# Side-chain changes in a minibinder against an Actinomyces OmpA-like domain

The starting design was a helical minibinder of 74 residues, set against an OmpA-like domain-containing protein from Actinomyces. The target sequence may be just one domain of that protein.

Target: MMPIEAPTLPDLQCVPNGDGSCTATLDSDTLFDTGKATLTAEAMTIVDQLAKTVRSQSAYVQLVGHADGQGDHASNQMLSEHRANSIKQALIERGIADTAISTCGVGDTGAAPQQDDQSFRRVDALIAKSKPSSCPAR

Starting binder: SLEELNNAIFEMQIKAKDPELARLLKEVHKAFSKTDYRRAYRDLQKAKRFMADHGIPFGDDGRKLEAGLRELAQ

Structure prediction before any mutation:
């Protein structure tokens, strides 16, 4: 399979993974209001760019939602799942086929308990020419 | 929009105190996430019936979600 050309997004870069895929890290503080899964107006520009990349390279995208360690584990799991799905639905509205998009939430996995950690408030977009088969391990 | 419907499901889930209602709404979201809007609509009708039987208001989020899923399921 041909590798994904590592696209340059204005506010993000898709970092090559070494296997032909790349990962773009999307900052949840930019994409969503605190504790919400509704996308901000600023998020729409980022989603537009992601949709263009997926479409132009006929790529698949896996969206993995994360949360930091604040709040309880079950609420963080639910929030991370809904945030990934909000981005998926926005991509579908921009013409990306649902079969090209997979989502999961890993909640606060890996985050220090009860810590405010911006690096864990993110959604990772794995962009690949091959359909990803499963979510990363929690 | 689809993401607004996703948020309506989320808002209903975070308010759900009853474990059975929470389980029913999780099934709605699972179907919605897979773009199976007909199943999502059917699962929402189960949740709506449960809420009515238990005196739990369906609310604005429920009405928005129901209308949106009905249209998508056509």

Nothing here was measured: the structures were computed, and each verdict on binding came from scoring a predicted interface.

The binder's first helix lay along the helical stretch of the target from Met78 to Glu93 and also reached the target loop from Lys36 to Leu39. Its second helix met the same stretch between Glu81 and Gln89, while the following loop and third helix added polar contacts. Each variant was made from the best design so far, the incumbent, and compared with it.

## The first helix and its neighbour

The change E3V, near the start of the first helix, scored above the starting design. Binder Glu3 had hydrogen bonded to the backbone of target Leu39 and rested against Ser86. Val3 instead nestled among target Leu39, Gln89 and Ala90, which suggested that a compact nonpolar group suited this spot better than a long acid. Binder Phe10 lost its contact with target Ala37, but the variant still became the incumbent.

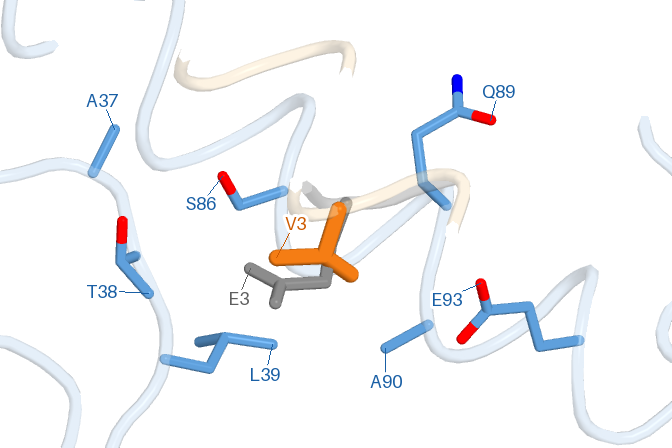
E3V beside target Leu39, Ser86, Gln89 and Ala90, with the old side chain gray, the new one orange and target residues blue. Dashes in these pictures mark polar contacts in a single prediction; the discussion ignores those that don't recur across predictions.

H29L and F32T, made together in the second helix, scored far below the incumbent. Binder His29 had leaned on target His82, and binder Phe32 on target Gln89. With both rings gone, the binder could not be placed reliably. Lost packing was a plausible cause, though neither change could be singled out.

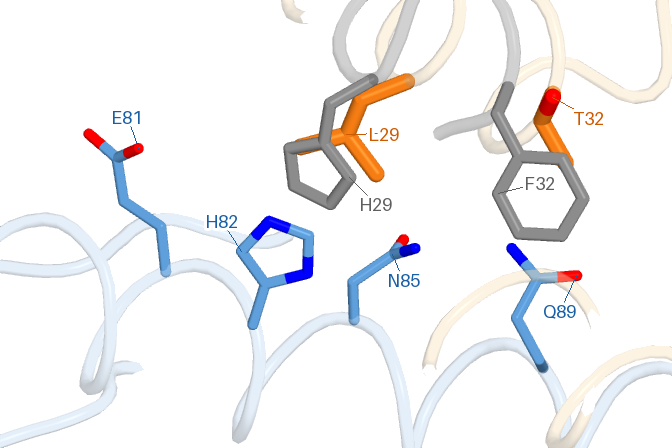
H29L and F32T with target Glu81, His82, Asn85 and Gln89.

With I14M, toward the far end of the first helix, the design scored about level with the incumbent. Binder Ile14 had only grazed target Met78, and the longer methionine lay properly against it. The fuller contact brought no evident benefit, so Ile14 stayed.

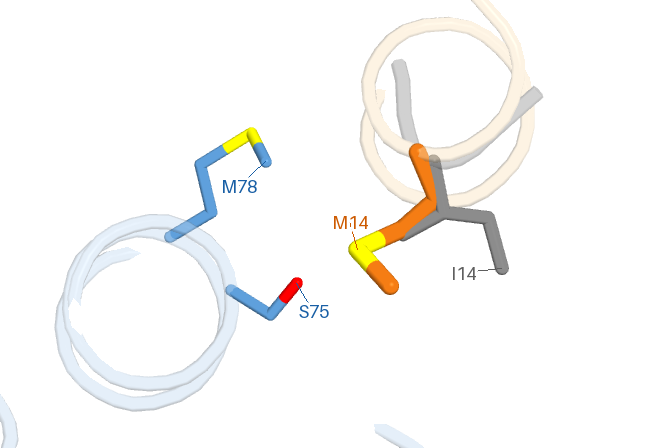
I14M near target Ser75 and Met78.

Next door, Q13E also left the score essentially unchanged. Like the glutamine before it, binder Glu13 lay against target Met78 and hydrogen bonded to His82, as its similar shape and acceptor oxygens would allow. Hydrogen bonds from binder Asn6 to target His82 and from binder Ser33 to target Asn85 dropped out, and the change was not kept.

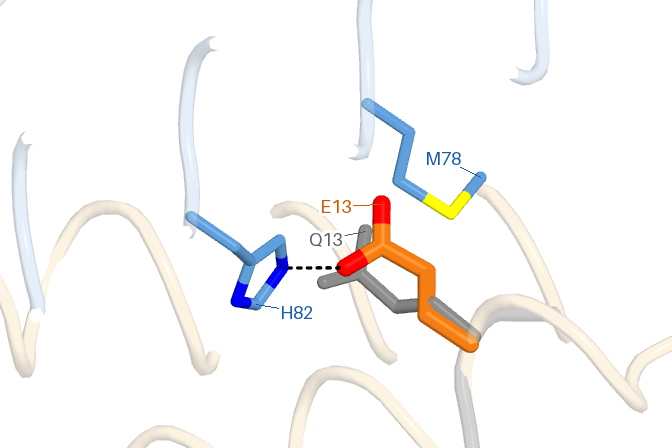
Q13E with target Met78 and His82.

## The faces around target His82 and Asn85

A variant combining F10S with T35M fell far below the incumbent. In the first helix, binder Phe10 had covered target Met78, Leu79 and His82. In the loop after the second helix, binder Thr35 had touched and hydrogen bonded to target Asp98. The pair of changes removed a broad nonpolar surface at one site and a hydroxyl at the other. No dependable pose emerged, and either loss could have mattered.

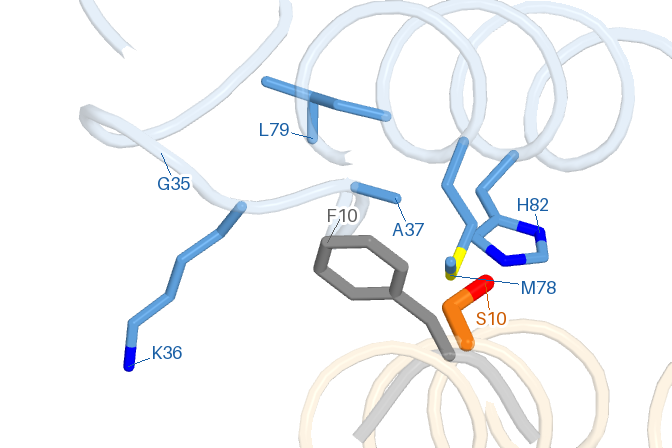
F10S among target Ala37, Met78, Leu79 and His82.

S33Q, late in the second helix, scored below the incumbent. Binder Ser33 had hydrogen bonded to target Asn85, whereas Gln33 merely rested against it. The backbone bond to target Lys88 survived. Glutamine may have been too large for a place where the binder's backbone already ran close to the target.

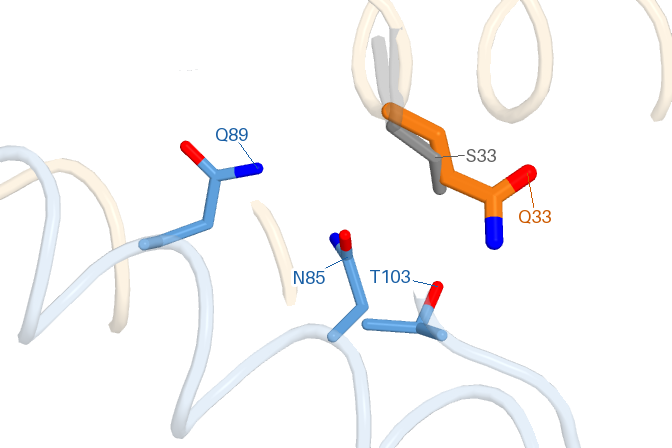
S33Q beside target Asn85, Gln89 and Thr103.

F10I, on its own, came in far below the incumbent. The prediction no longer settled on a trustworthy arrangement, so there were no new contacts to read. Isoleucine is hydrophobic too, which implied that the patch formed by target Met78, Leu79 and His82 also needed the reach or flat face of a ring.

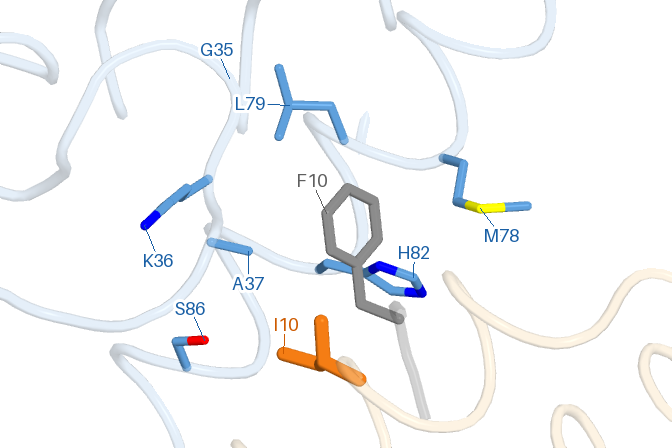
F10I with target Ala37, Met78, Leu79, His82 and Ser86.

Pairing L2I with F10M gave a score below the incumbent's. At the start of the first helix, binder Leu2 had sat against target Gln89, Ile92 and Glu93, with a backbone hydrogen bond to Glu93. Both replacements stayed nonpolar but altered shape, and the binder's placement became uncertain. The cost could not be divided between them.

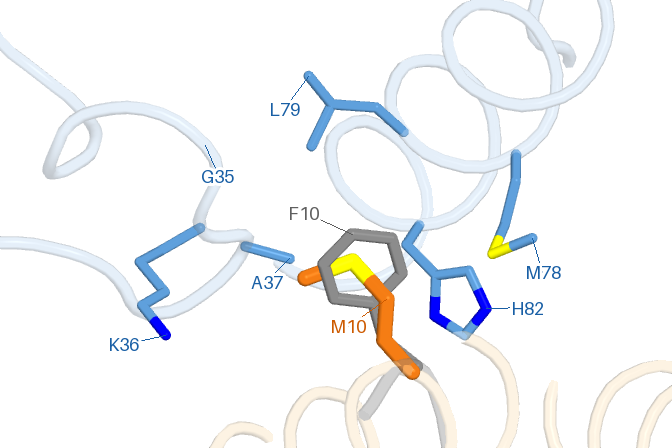
F10M near target Ala37, Met78, Leu79 and His82.

H29F, in the second helix, scored far above the incumbent and took its place. Where binder His29 had contacted only target His82, Phe29 spread across Glu81, His82 and Asn85. Those residues are polar, but their methylene groups and flat ring and amide faces offer surface that a phenyl ring can cover, which probably explained the gain. The hydrogen bond from binder Ser33 to target Asn85 disappeared along the way.

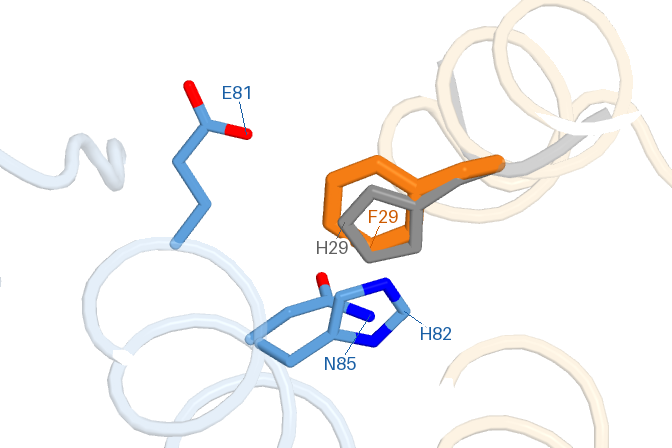
H29F against target Glu81, His82 and Asn85.

## The first helix between the target's loop and helix

On the incumbent now carrying Val3 and Phe29, V3L scored far below. Binder Leu3 still met target Gln89 and Ala90, but it exchanged the contact with Leu39 for one with Ser86. Valine's short, branched shape seemed to fit beside the target loop in a way that leucine's did not, although the shift looked modest for so large a drop.

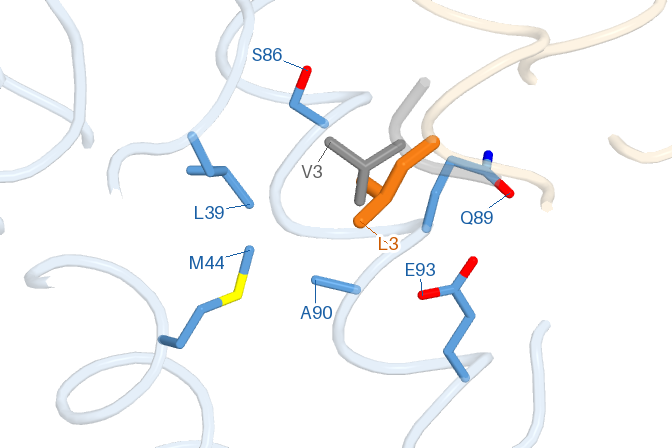
V3L among target Leu39, Ser86, Gln89 and Ala90.

One turn along, N6R landed far below the incumbent. Binder Asn6 had anchored a network of hydrogen bonds to target His82, Asn85 and Ser86, including the backbone of His82. A short amide can both donate and accept at close range, while arginine is long and its side chain only donates. It probably could not reproduce the network, but its pose was too uncertain to confirm this.

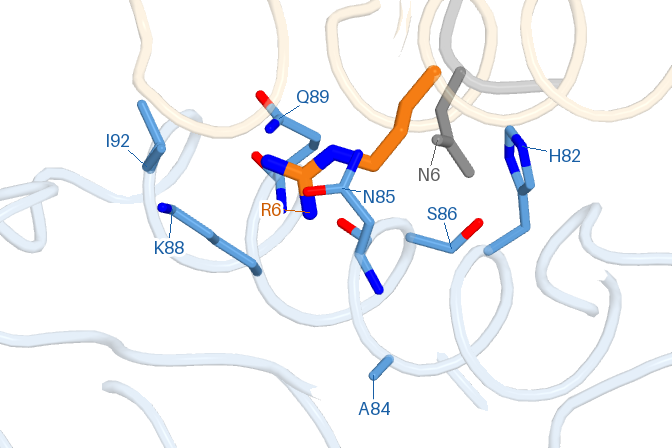
N6R, with the variant laid onto the earlier design's pose, near target His82, Asn85, Ser86 and Gln89.

F10Q put the design far below the incumbent. Binder Phe10 had by then been touching target Ala37, Met78, Leu79 and His82. Gln10 kept the His82 contact and formed a hydrogen bond to the backbone of Ala37, but let go of Met78 and Leu79. The new polar bond was apparently a poor trade for that hydrophobic cover.

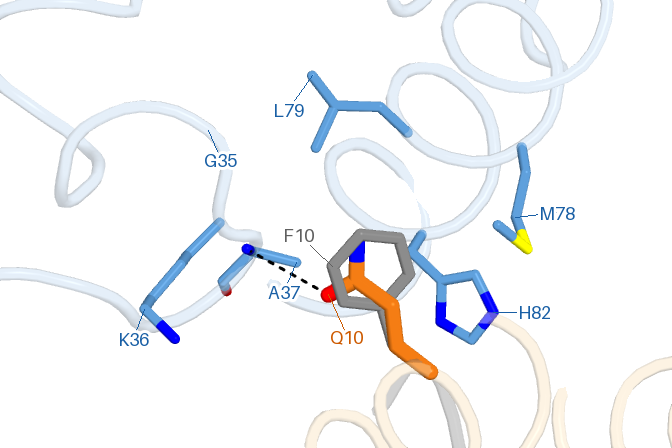
F10Q with target Ala37, Met78, Leu79 and His82.

## The edges of the interface and the second helix

Together, S1Q and S33N scored below the incumbent. The binder's first residue only brushed target Glu93 in either form. Binder Asn33 kept the backbone bond to target Lys88, rested on Asn85 and added hydrogen bonds to Asn85 and Thr103. These richer contacts did not explain the decline, and neither change was tested alone.

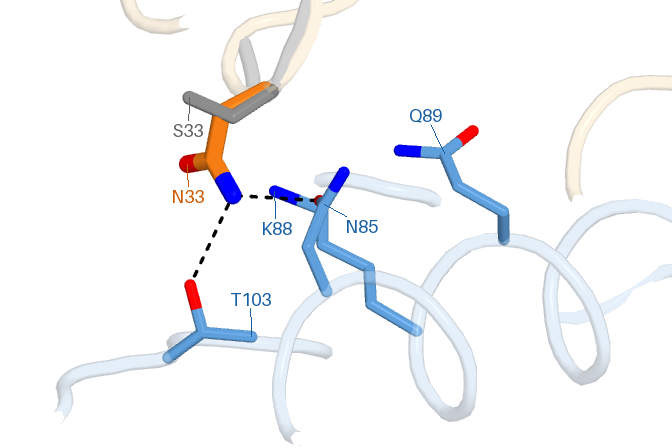
S33N beside target Asn85, Lys88, Gln89 and Thr103.

K34D, at the end of the second helix, scored on a par with the incumbent and was not carried forward. Binder Lys34 had been at the fringe of target Lys88 and Asp98, and Asp34 made no lasting contact. Reversing a charge so loosely engaged seemed to matter little.

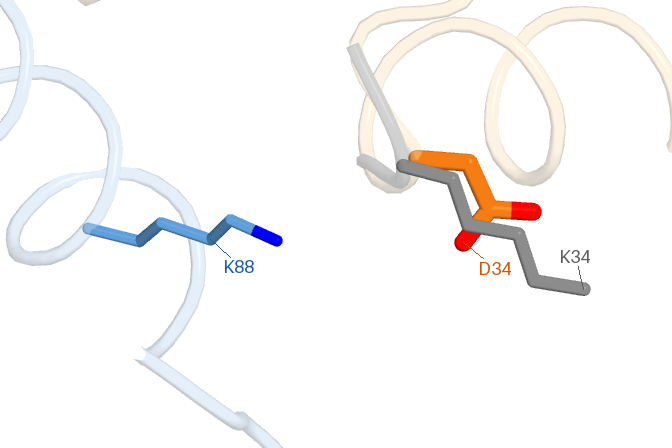
K34D near target Lys88.

With V3R, the score dropped far below the incumbent's. Binder Arg3 reached target Leu39 and Met44 and formed a salt bridge with Glu93, but also came near the like charge of target Arg94. Valine's contacts with Gln89 and Ala90 were gone, and binder Leu2 lost hold of target Ile92. Disturbed packing and repulsion likely outweighed the salt bridge.

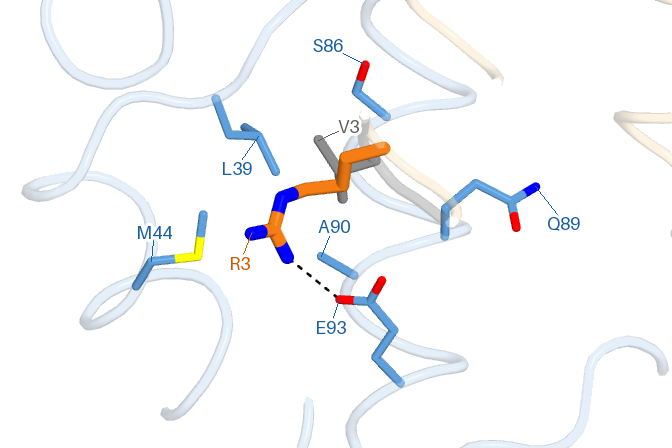
V3R with target Leu39, Met44, Gln89, Ala90 and Glu93.

The combination of I14M and A22L scored above the incumbent, and both changes were kept. Binder Met14 now lay against target Ser75, while Leu22 in the second helix lightly touched target Met78, where alanine had made no stable contact. Binder Asn7 also gained a hydrogen bond to the backbone of target Ala37, and binder Gln13 settled against target His82. I14M alone had been neutral on an earlier incumbent and A22L was never tried alone, so the credit went to the pair.

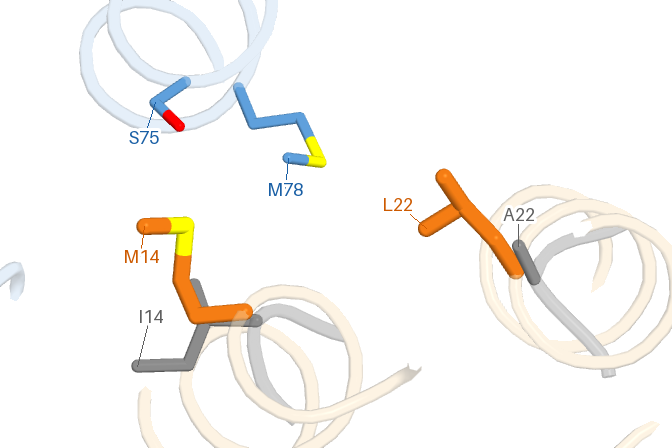
I14M and A22L beside target Ser75 and Met78.

F29H, which restored the starting residue, scored far below the new incumbent. Binder His29 touched target His82 and Asn85 but not Glu81, and the return of the hydrogen bond from binder Ser33 to target Asn85 did not compensate. The predicted preference for phenylalanine thus held in both directions.

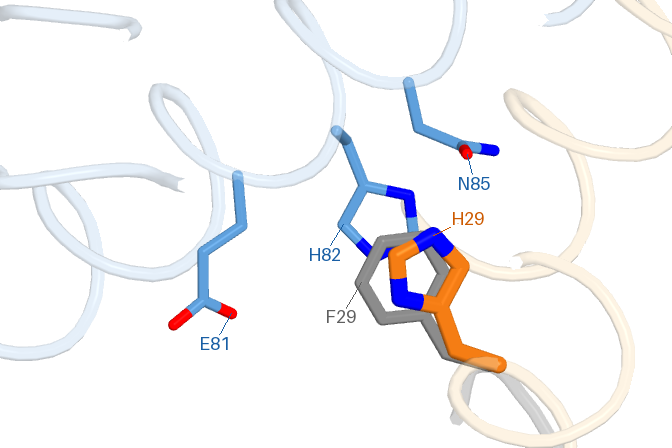
F29H with target Glu81, His82 and Asn85.

## The interface as a whole

The best design carried E3V, I14M, A22L and H29F. It scored far above the start, and its interface was predicted with confidence.

Final binder: SLVELNNAIFEMQMKAKDPELLRLLKEVFKAFSKTDYRRAYRDLQKAKRFMADHGIPFGDDGRKLEAGLRELAQ

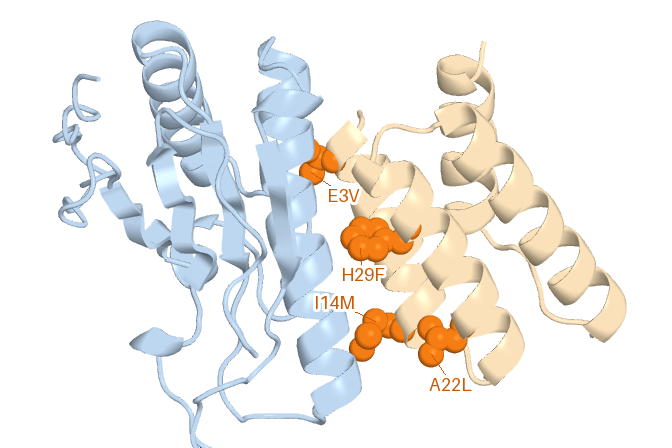
The whole final complex, with the target pale blue, the binder pale orange and the side chains that differ from the start as orange spheres.

The predictions favored a binder that surrounded target His82, with Phe10 extending to target Met78 and Leu79, Phe29 spanning target Glu81 and Asn85, and the short amide of Asn6 supplying hydrogen bonds. Position 3 did best with compact, nonpolar valine, and Met14 with Leu22 helped as a pair near target Ser75 and Met78. Small serine was not bettered at position 33. Binder Leu2, Phe32 and Thr35 held their places in the interface, but were never varied alone.

The changes to avoid, by these predictions, were loss of the phenyl ring at position 10 or 29, longer or charged side chains at position 3, arginine at position 6 and extra bulk at position 33. Acidic replacements were tolerated at positions 13 and 34. Overall, modelled binding followed well-fitted packing more closely than it followed added hydrogen bonds or salt bridges.